The target is an ASCH domain-containing protein from Streptomyces: MPELAPAVRGLTVKQPWPWALLQPGGKNIENRTWPIPPALLGATVLLHAGQKVDRDALSDPRITALPDVPDLDDFVTGAIVAYGRLAECHEEKGGCCAPWGDPTVLDPIFHWQIADLRAIEPIPYTGSLSLWHPRPDLDLSFLSHTLPKEEDSRVDEHRH

The starting nanobody, numbered sequentially along its chain: EVQLVESGGGLVQAGGSLRLSCAASGRTIGLQAMGWFRQAPGKERTFVARIFLAYDMPYYADSVKGRFTISRDNAKNTVYLQMNSLKPEDTAIYYCAADRDDSSSRPKYYWGQGTQVTVSS

A model of the two together, with the target as the first chain:
Amino acid sequence: MPELAPAVRGLTVKQPWPWALLQPGGKNIENRTWPIPPALLGATVLLHAGQKVDRDALSDPRITALPDVPDLDDFVTGAIVAYGRLAECHEEKGGCCAPWGDPTVLDPIFHWQIADLRAIEPIPYTGSLSLWHPRPDLDLSFLSHTLPKEEDSRVDEHRH
Amino acid sequence: EVQLVESGGGLVQAGGSLRLSCAASGRTIGLQAMGWFRQAPGKERTFVARIFLAYDMPYYADSVKGRFTISRDNAKNTVYLQMNSLKPEDTAIYYCAADRDDSSSRPKYYWGQGTQVTVSS
Repeated sequence: MPELAPAVRGLTVKQPWPWALLQPGGKNIENRTWPIPPALLGATVLLHAGQKVDRDALSDPRITALPDVPDLDDFVTGAIVAYGRLAECHEEKGGCCAPWGDPTVLDPIFHWQIADLRAIEPIPYTGSLSLWHPRPDLDLSFLSHTLPKEEDSRVDEHRH
Repeated sequence: EVQLVESGGGLVQAGGSLRLSCAASGRTIGLQAMGWFRQAPGKERTFVARIFLAYDMPYYADSVKGRFTISRDNAKNTVYLQMNSLKPEDTAIYYCAADRDDSSSRPKYYWGQGTQVTVSS
């Protein structure tokens, strides 16, 4: 039974960061100068890889330490690449969430935890600023896989 | 390009109020956030307040919460900082800042020239 339909929003992230978010043992904090609006905590987020690449990030030691970093021309851009849940957000204090949580320099830095990220076949899409609203015609049927699959009710009967 | 022009600074006694304005001109379409930073003599520039335009959502440094209010006038691409209950430690040059790209923890801001606020005891 679905609860009241949770909000669905898009979030645009520049490569290589969305790629890193999807790597096992990879990036586990999204860094922003703005918090998740409280009403959107728990919302479903569509992870959108932006058109532009963050080229300085290609030299970031946290990125270069990951295996199999794509070449610049091989990153998926301009597309929805995954979905997850906006699980938690806090302002950075005392170097928390290292190494993927950025420290405060000038702006308040907010560390976002996006839980249960799952890659999808990329959907070409134009993103926007902020937590944007997907257009109503976007087919969201792939979200039916966000819930844990129930185990079959088969039990230890020796049928197999 | 975007130009930012601050106004409203001046000299005020402790406990007083001032209202700063920042007018944005040029290519203002697509601005994501506008806000205020300040720099006291001999100190680093620090965050004061920001309004996220998509949500009309303000955010404040702890030192100014409850005393300062940021607001905007969409028709004029202008943000305001209402500063109440001013203290001598609020003395600083106040800079308006605007940001177009909200996907980075290190935004490249457009900056105003700054306006002096002086709070005497």

All structures and binding outcomes here are computed predictions, not measurements.

The first round makes Gln32→Phe/Ser103→Thr in the binder. In CDR1, Gln32 meets the target's Leu129 and hydrogen-bonds to Ser130, while Ser103 in CDR3 only grazes the surface. The variant is predicted to bind more strongly and becomes the baseline. Phe32 lies against target Trp34 and Leu129, and Thr103 stays peripheral. Added hydrophobic contact may outweigh the hydrogen bonds that binder positions 32 and 102 lose to Ser130, though neither mutation is tested alone.

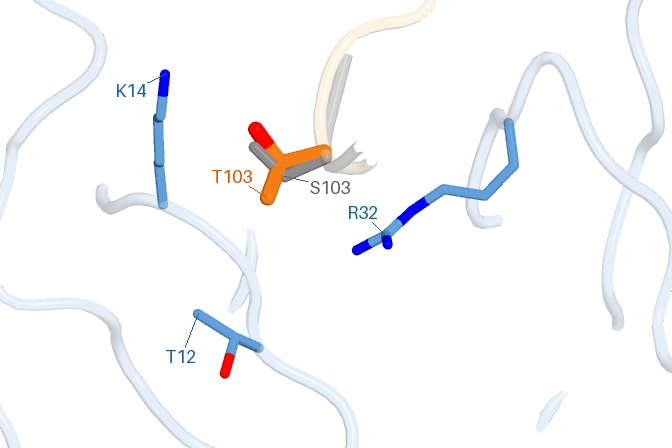
Ser103→Thr near target Thr12, Lys14 and Arg32, with the old side chain gray, the new one orange and the target blue. Throughout, dashed lines are the polar contacts of just the one model drawn; some don't hold up in repeat predictions, and the text doesn't count them.

Next comes Tyr55→Arg/Asp102→Ser. Tyr55 in CDR2 contacts the target's Trp34, Pro37 and Ser130 and bonds to Leu131's backbone. The binder's Asp102 uses its backbone to hydrogen-bond with target Arg32 and Trp34, and also forms a salt bridge with Arg32. With both mutations, the binder is expected to bind about equally well, so the baseline stays. Arg55 retains only Pro37, but Ser102 preserves the backbone bonds, which may matter more than the salt bridge.

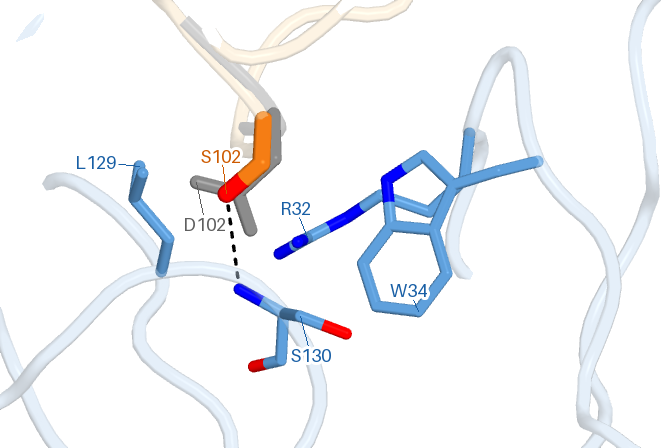
Asp102→Ser beside target Arg32, Trp34, Leu129 and Ser130.

Asp101→Ile/Asp102→Ser alters that CDR3 anchor again, along with its neighbor, which pairs with the target's Lys14. The prediction is a large impairment. Ile101 finds no stable partner, and Ser102 loses its hydrogen bonds. Since serine was tolerated in the previous pairing, losing the Lys14 salt bridge probably helps unseat the loop.

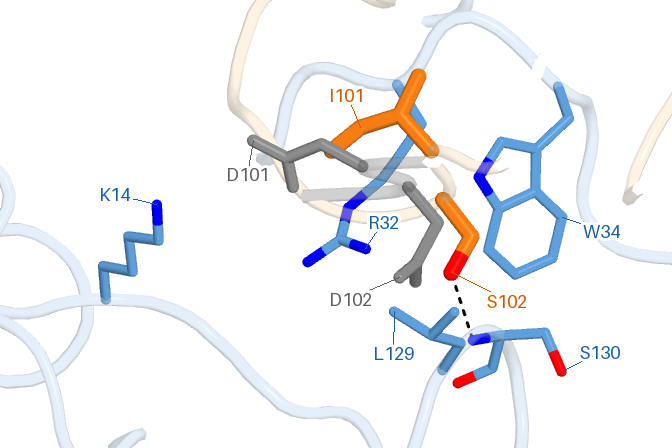
Asp101→Ile/Asp102→Ser near target Lys14, Arg32 and Trp34.

In Arg100→Ser/Asp102→Tyr, the anchor changes together with an arginine that brushes the target's Leu129. Predicted affinity trails the baseline's by a wide margin. Ser100 makes no lasting contact. Tyr102 keeps the backbone bonds and reaches target Ser128, but the Arg32 salt bridge goes and the binder's Phe32 leaves Leu129. The ring may be too bulky here, although the pair hides each mutation's share.

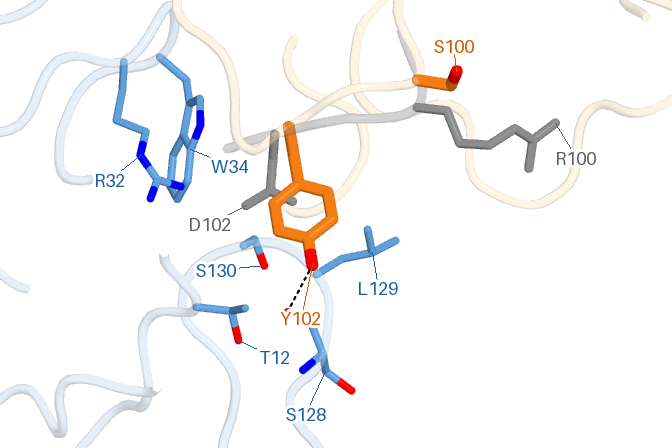
Arg100→Ser/Asp102→Tyr near target Arg32, Trp34, Ser128 and Leu129.

Phe52→His changes a CDR2 ring resting on the target's Thr33, Trp34 and Pro35. Computationally, this binder compares favorably with the baseline and replaces it. His52 keeps the Trp34 contact and hydrogen-bonds to target Ser130. A smaller, polar ring seems to suit a spot that offers both an aromatic surface and a hydroxyl.

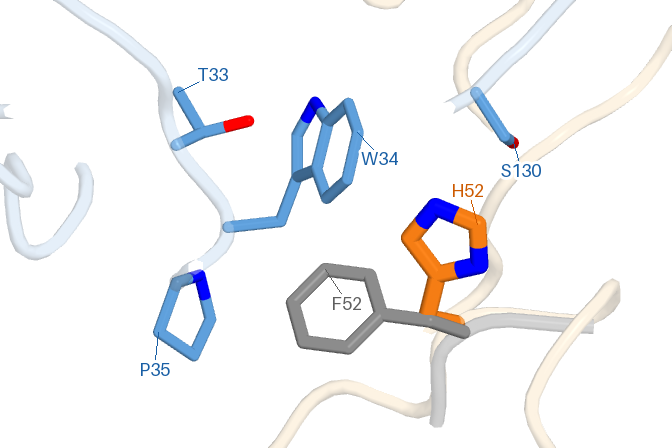
Phe52→His among target Thr33, Trp34, Pro35 and Ser130.

Tyr59→Phe removes a CDR2 hydroxyl that bonds to the target's Glu91. The variant is predicted to bind about as strongly and is not kept. The ring still sits against target Glu91, Pro108 and Phe110, suggesting that the hydrogen bond adds little.

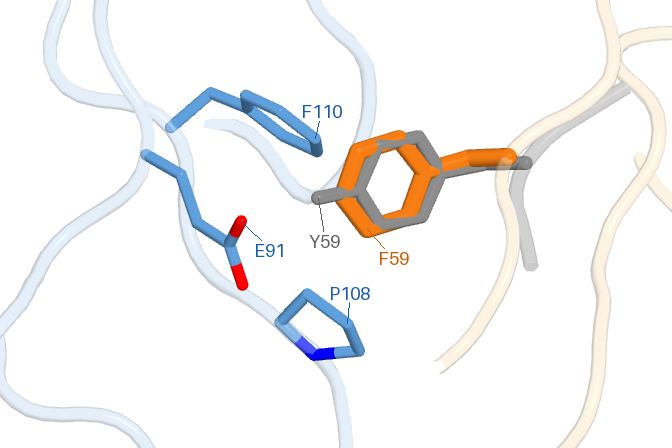
Tyr59→Phe beside target Glu91, Pro108 and Phe110.

Ser104→Pro/Arg106→Tyr changes two CDR3 residues that skim the target, the serine at Thr33 and the arginine at Pro103 and Val105. With these mutations, the binder is expected to bind far worse. Pro104 meets target Asn31, Arg32 and Ile109, and Tyr106 reaches a different patch around Trp17 and Asp60. The binder's Asp102 loses both backbone bonds, so the new contacts apparently come at the anchor's expense.

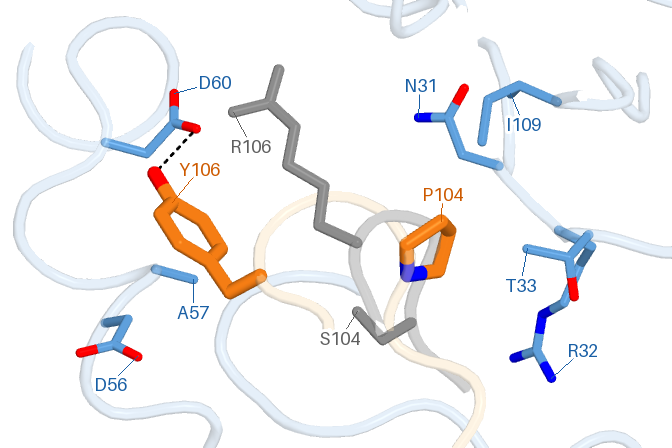
Ser104→Pro/Arg106→Tyr, with the old binder laid onto the new pose, near target Asn31, Arg32, Asp60 and Ile109.

The following round makes Ser104→Pro alone, at the light contact with target Thr33. The modelled result is an impairment. Proline touches target Asn31 and Arg32, but the binder's Asp102 trades its backbone bond to Trp34 for another hydrogen bond and leaves Leu129. Proline restricts the backbone, which probably disturbs the loop's fit.

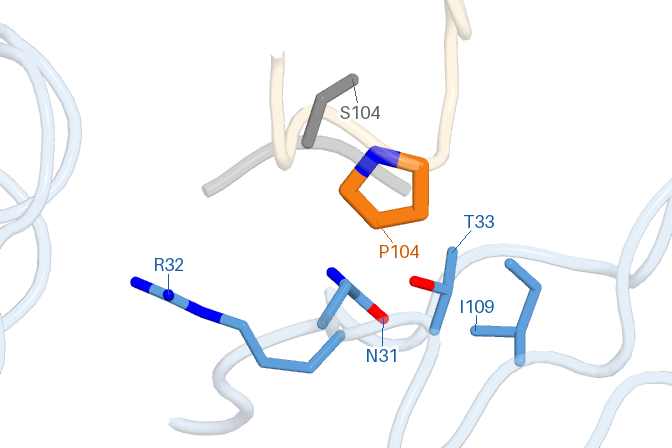
Ser104→Pro near target Asn31, Arg32, Thr33 and Ile109.

Thr103→Gln/Ser105→Glu replaces the peripheral threonine and a serine that touches the target's Asn31 and hydrogen-bonds to the target's own Asp102. Predicted affinity falls below the baseline's. Gln103 gains a backbone bond with target Lys14, and Glu105 pairs with Lys27. However, Glu105 also approaches the target's acidic Glu30 and Asp102, and the binder's anchor loses its hold on Trp34. Repulsion and loop distortion may both contribute.

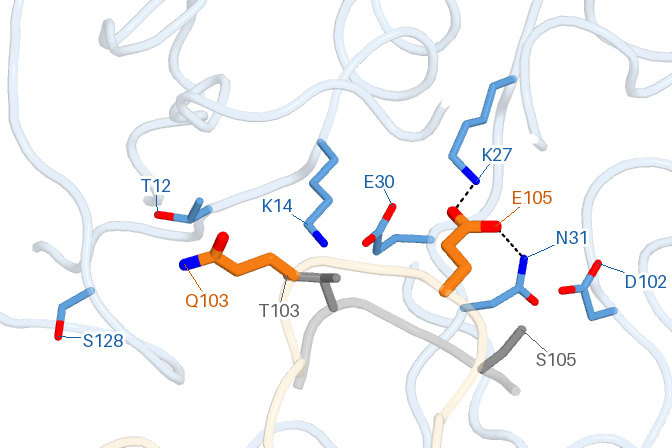
Thr103→Gln/Ser105→Glu among target Lys14, Lys27, Glu30 and Asp102.

Ser105→Met puts an uncharged chain at that same contact with target Asn31 and Asp102. In the model, it binds less well than the baseline. Methionine keeps Asn31 but cannot replace the hydroxyl's bond, and the anchor's backbone bond to Trp34 disappears. The site seems to prefer a small polar residue.

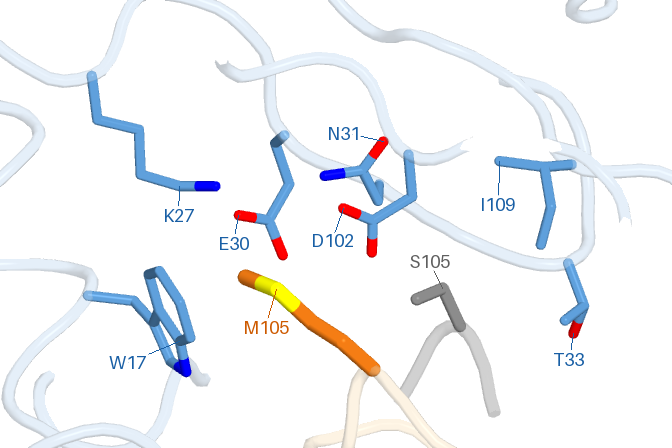
Ser105→Met near target Asn31, Thr33 and Asp102.

Asp99→Leu changes a CDR3 residue that just reaches the target's Thr33. The variant is predicted to bind about as strongly, leaving the baseline unchanged. Leu99 merely grazes target Asp107. Elsewhere, new contacts with target Thr12 and Ile109 may offset losses that include the Arg32 salt bridge.

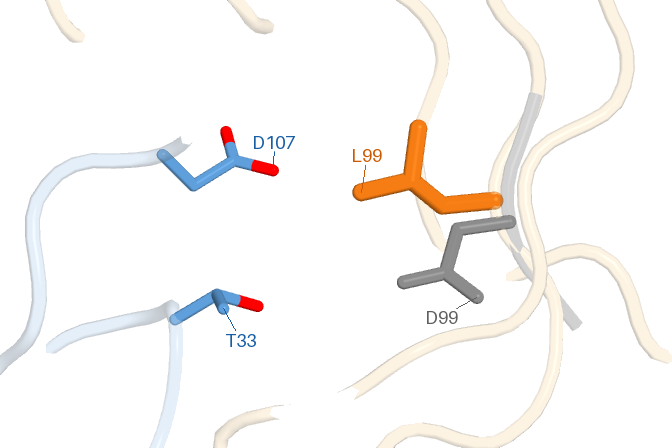
Asp99→Leu near target Thr33 and Asp107.

His52→Tyr/Ser104→Pro replaces the histidine that contacts target Trp34 and Ser130, plus the serine near Thr33. With this pair, the binder is expected to bind worse. Tyr52 bonds to Thr33's backbone instead of Ser130, while CDR3 loses the Lys14 salt bridge and its backbone bonds to Arg32 and Trp34. Proline alone was already unfavorable, so tyrosine's effect remains unclear.

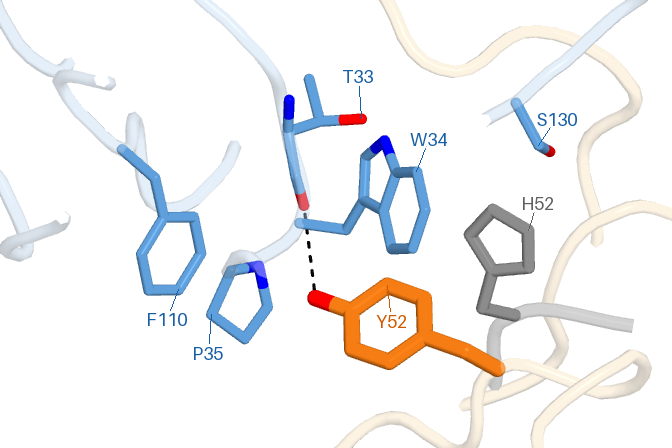
His52→Tyr beside target Thr33, Trp34, Pro35 and Ser130.

Ser104→Pro/Ser105→Arg changes the adjacent serines that face target Thr33, Asn31 and Asp102. The prediction is weaker binding. Pro104 has no steady partner, and Arg105 forms a salt bridge with target Asp102 but sits close to target Arg62. Repulsion there, together with the anchor's lost backbone bond to Trp34, could outweigh the gain.

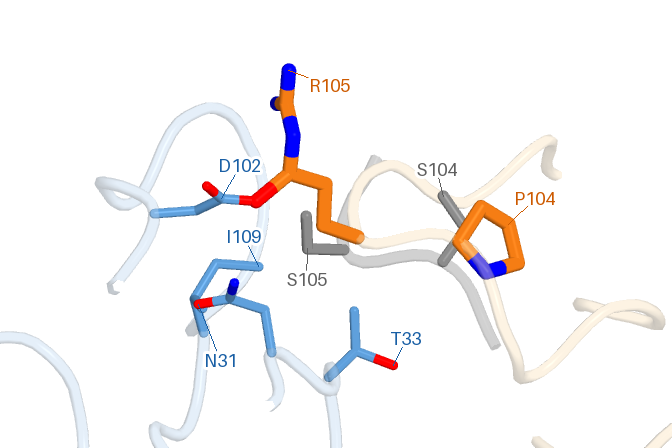
Ser104→Pro/Ser105→Arg near target Asn31, Thr33 and Asp102.

Tyr59→Phe/Arg100→Thr removes the hydroxyl bonded to target Glu91 and the arginine brushing Leu129. Computed affinity roughly equals the baseline's, and the pair is set aside. Phe59 packs as before, while Thr100 has no stable contact. Arg100 thus looks dispensable, which points toward Tyr102 as the likelier problem in the earlier Arg100→Ser/Asp102→Tyr pair.

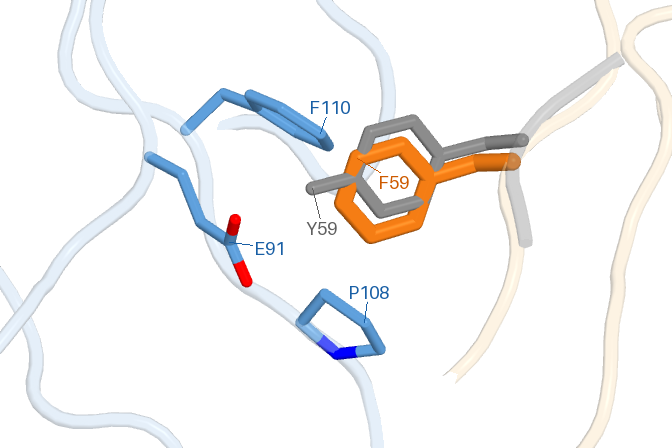
Tyr59→Phe next to target Glu91, Pro108 and Phe110.

Tyr55→Asp replaces the ring spanning target Trp34, Pro37 and Ser130 and bonded to Leu131. Computationally, it compares unfavorably with the baseline. Asp55 makes no lasting contact, and the binder's His52 loses its Ser130 bond. Arginine, tolerated here in a pair, still reached Pro37, so a short acid probably offers too little surface.

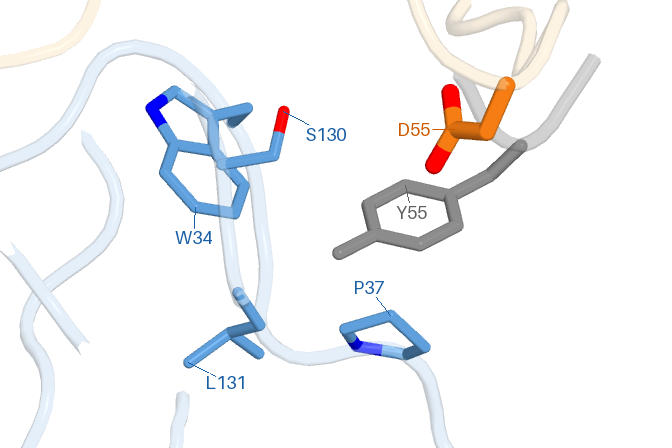
Tyr55→Asp near target Trp34, Pro37, Ser130 and Leu131.

Ser105→Lys replaces the hydroxyl that bonds to the target's Asp102 with a positive charge. The variant is predicted to bind less strongly. Like arginine, lysine forms a salt bridge with that aspartate but leaves target Asn31 and approaches Arg62. Among these mixed charges, a long side chain of either sign appears to meet repulsion.

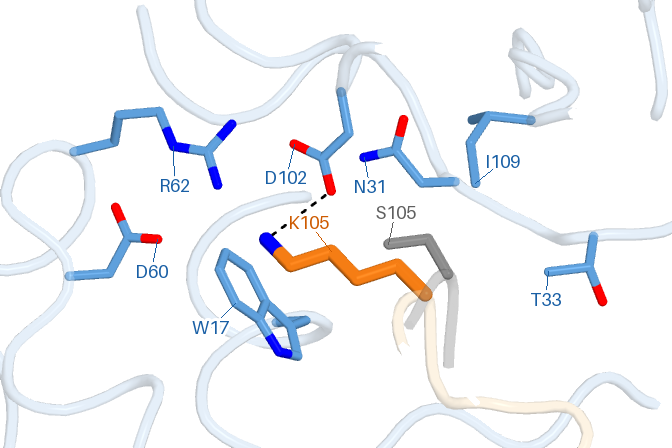
Ser105→Lys among target Asn31, Arg62 and Asp102.

The best design carries Gln32→Phe/Phe52→His/Ser103→Thr. It has a confidently modelled interface and is predicted to bind far better than the starting nanobody.

Its sequence is: EVQLVESGGGLVQAGGSLRLSCAASGRTIGLFAMGWFRQAPGKERTFVARIHLAYDMPYYADSVKGRFTISRDNAKNTVYLQMNSLKPEDTAIYYCAADRDDTSSRPKYYWGQGTQVTVSS

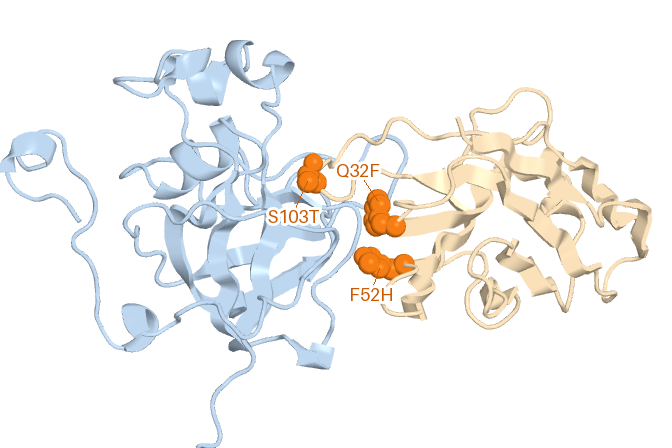
The final complex, with the target pale blue, the binder pale orange and the side chains that differ from the start as orange spheres.

For this target, the predictions favor a binder that surrounds Trp34. That means phenylalanine at binder position 32 (tested only with Thr103), histidine at 52 to reach target Ser130, and a side chain at 55 large enough to contact target Pro37. In CDR3, they favor an acid at 101 for target Lys14, a compact residue at 102 whose backbone bonds to target Arg32 and Trp34, and serines at 104 and 105.

Position 59 accepts tyrosine or phenylalanine, and 99 and 100 tolerate some change. The binder's Phe37, Phe47, Arg50, Pro107, Tyr109 and Trp111 hold the target's Leu106–Pro108 stretch but remain untested. The predictions argue against proline at 104, long side chains at 105, aspartate at 55 and probably bulk at 102, and against new contacts that pull CDR3 off its backbone hydrogen bonds.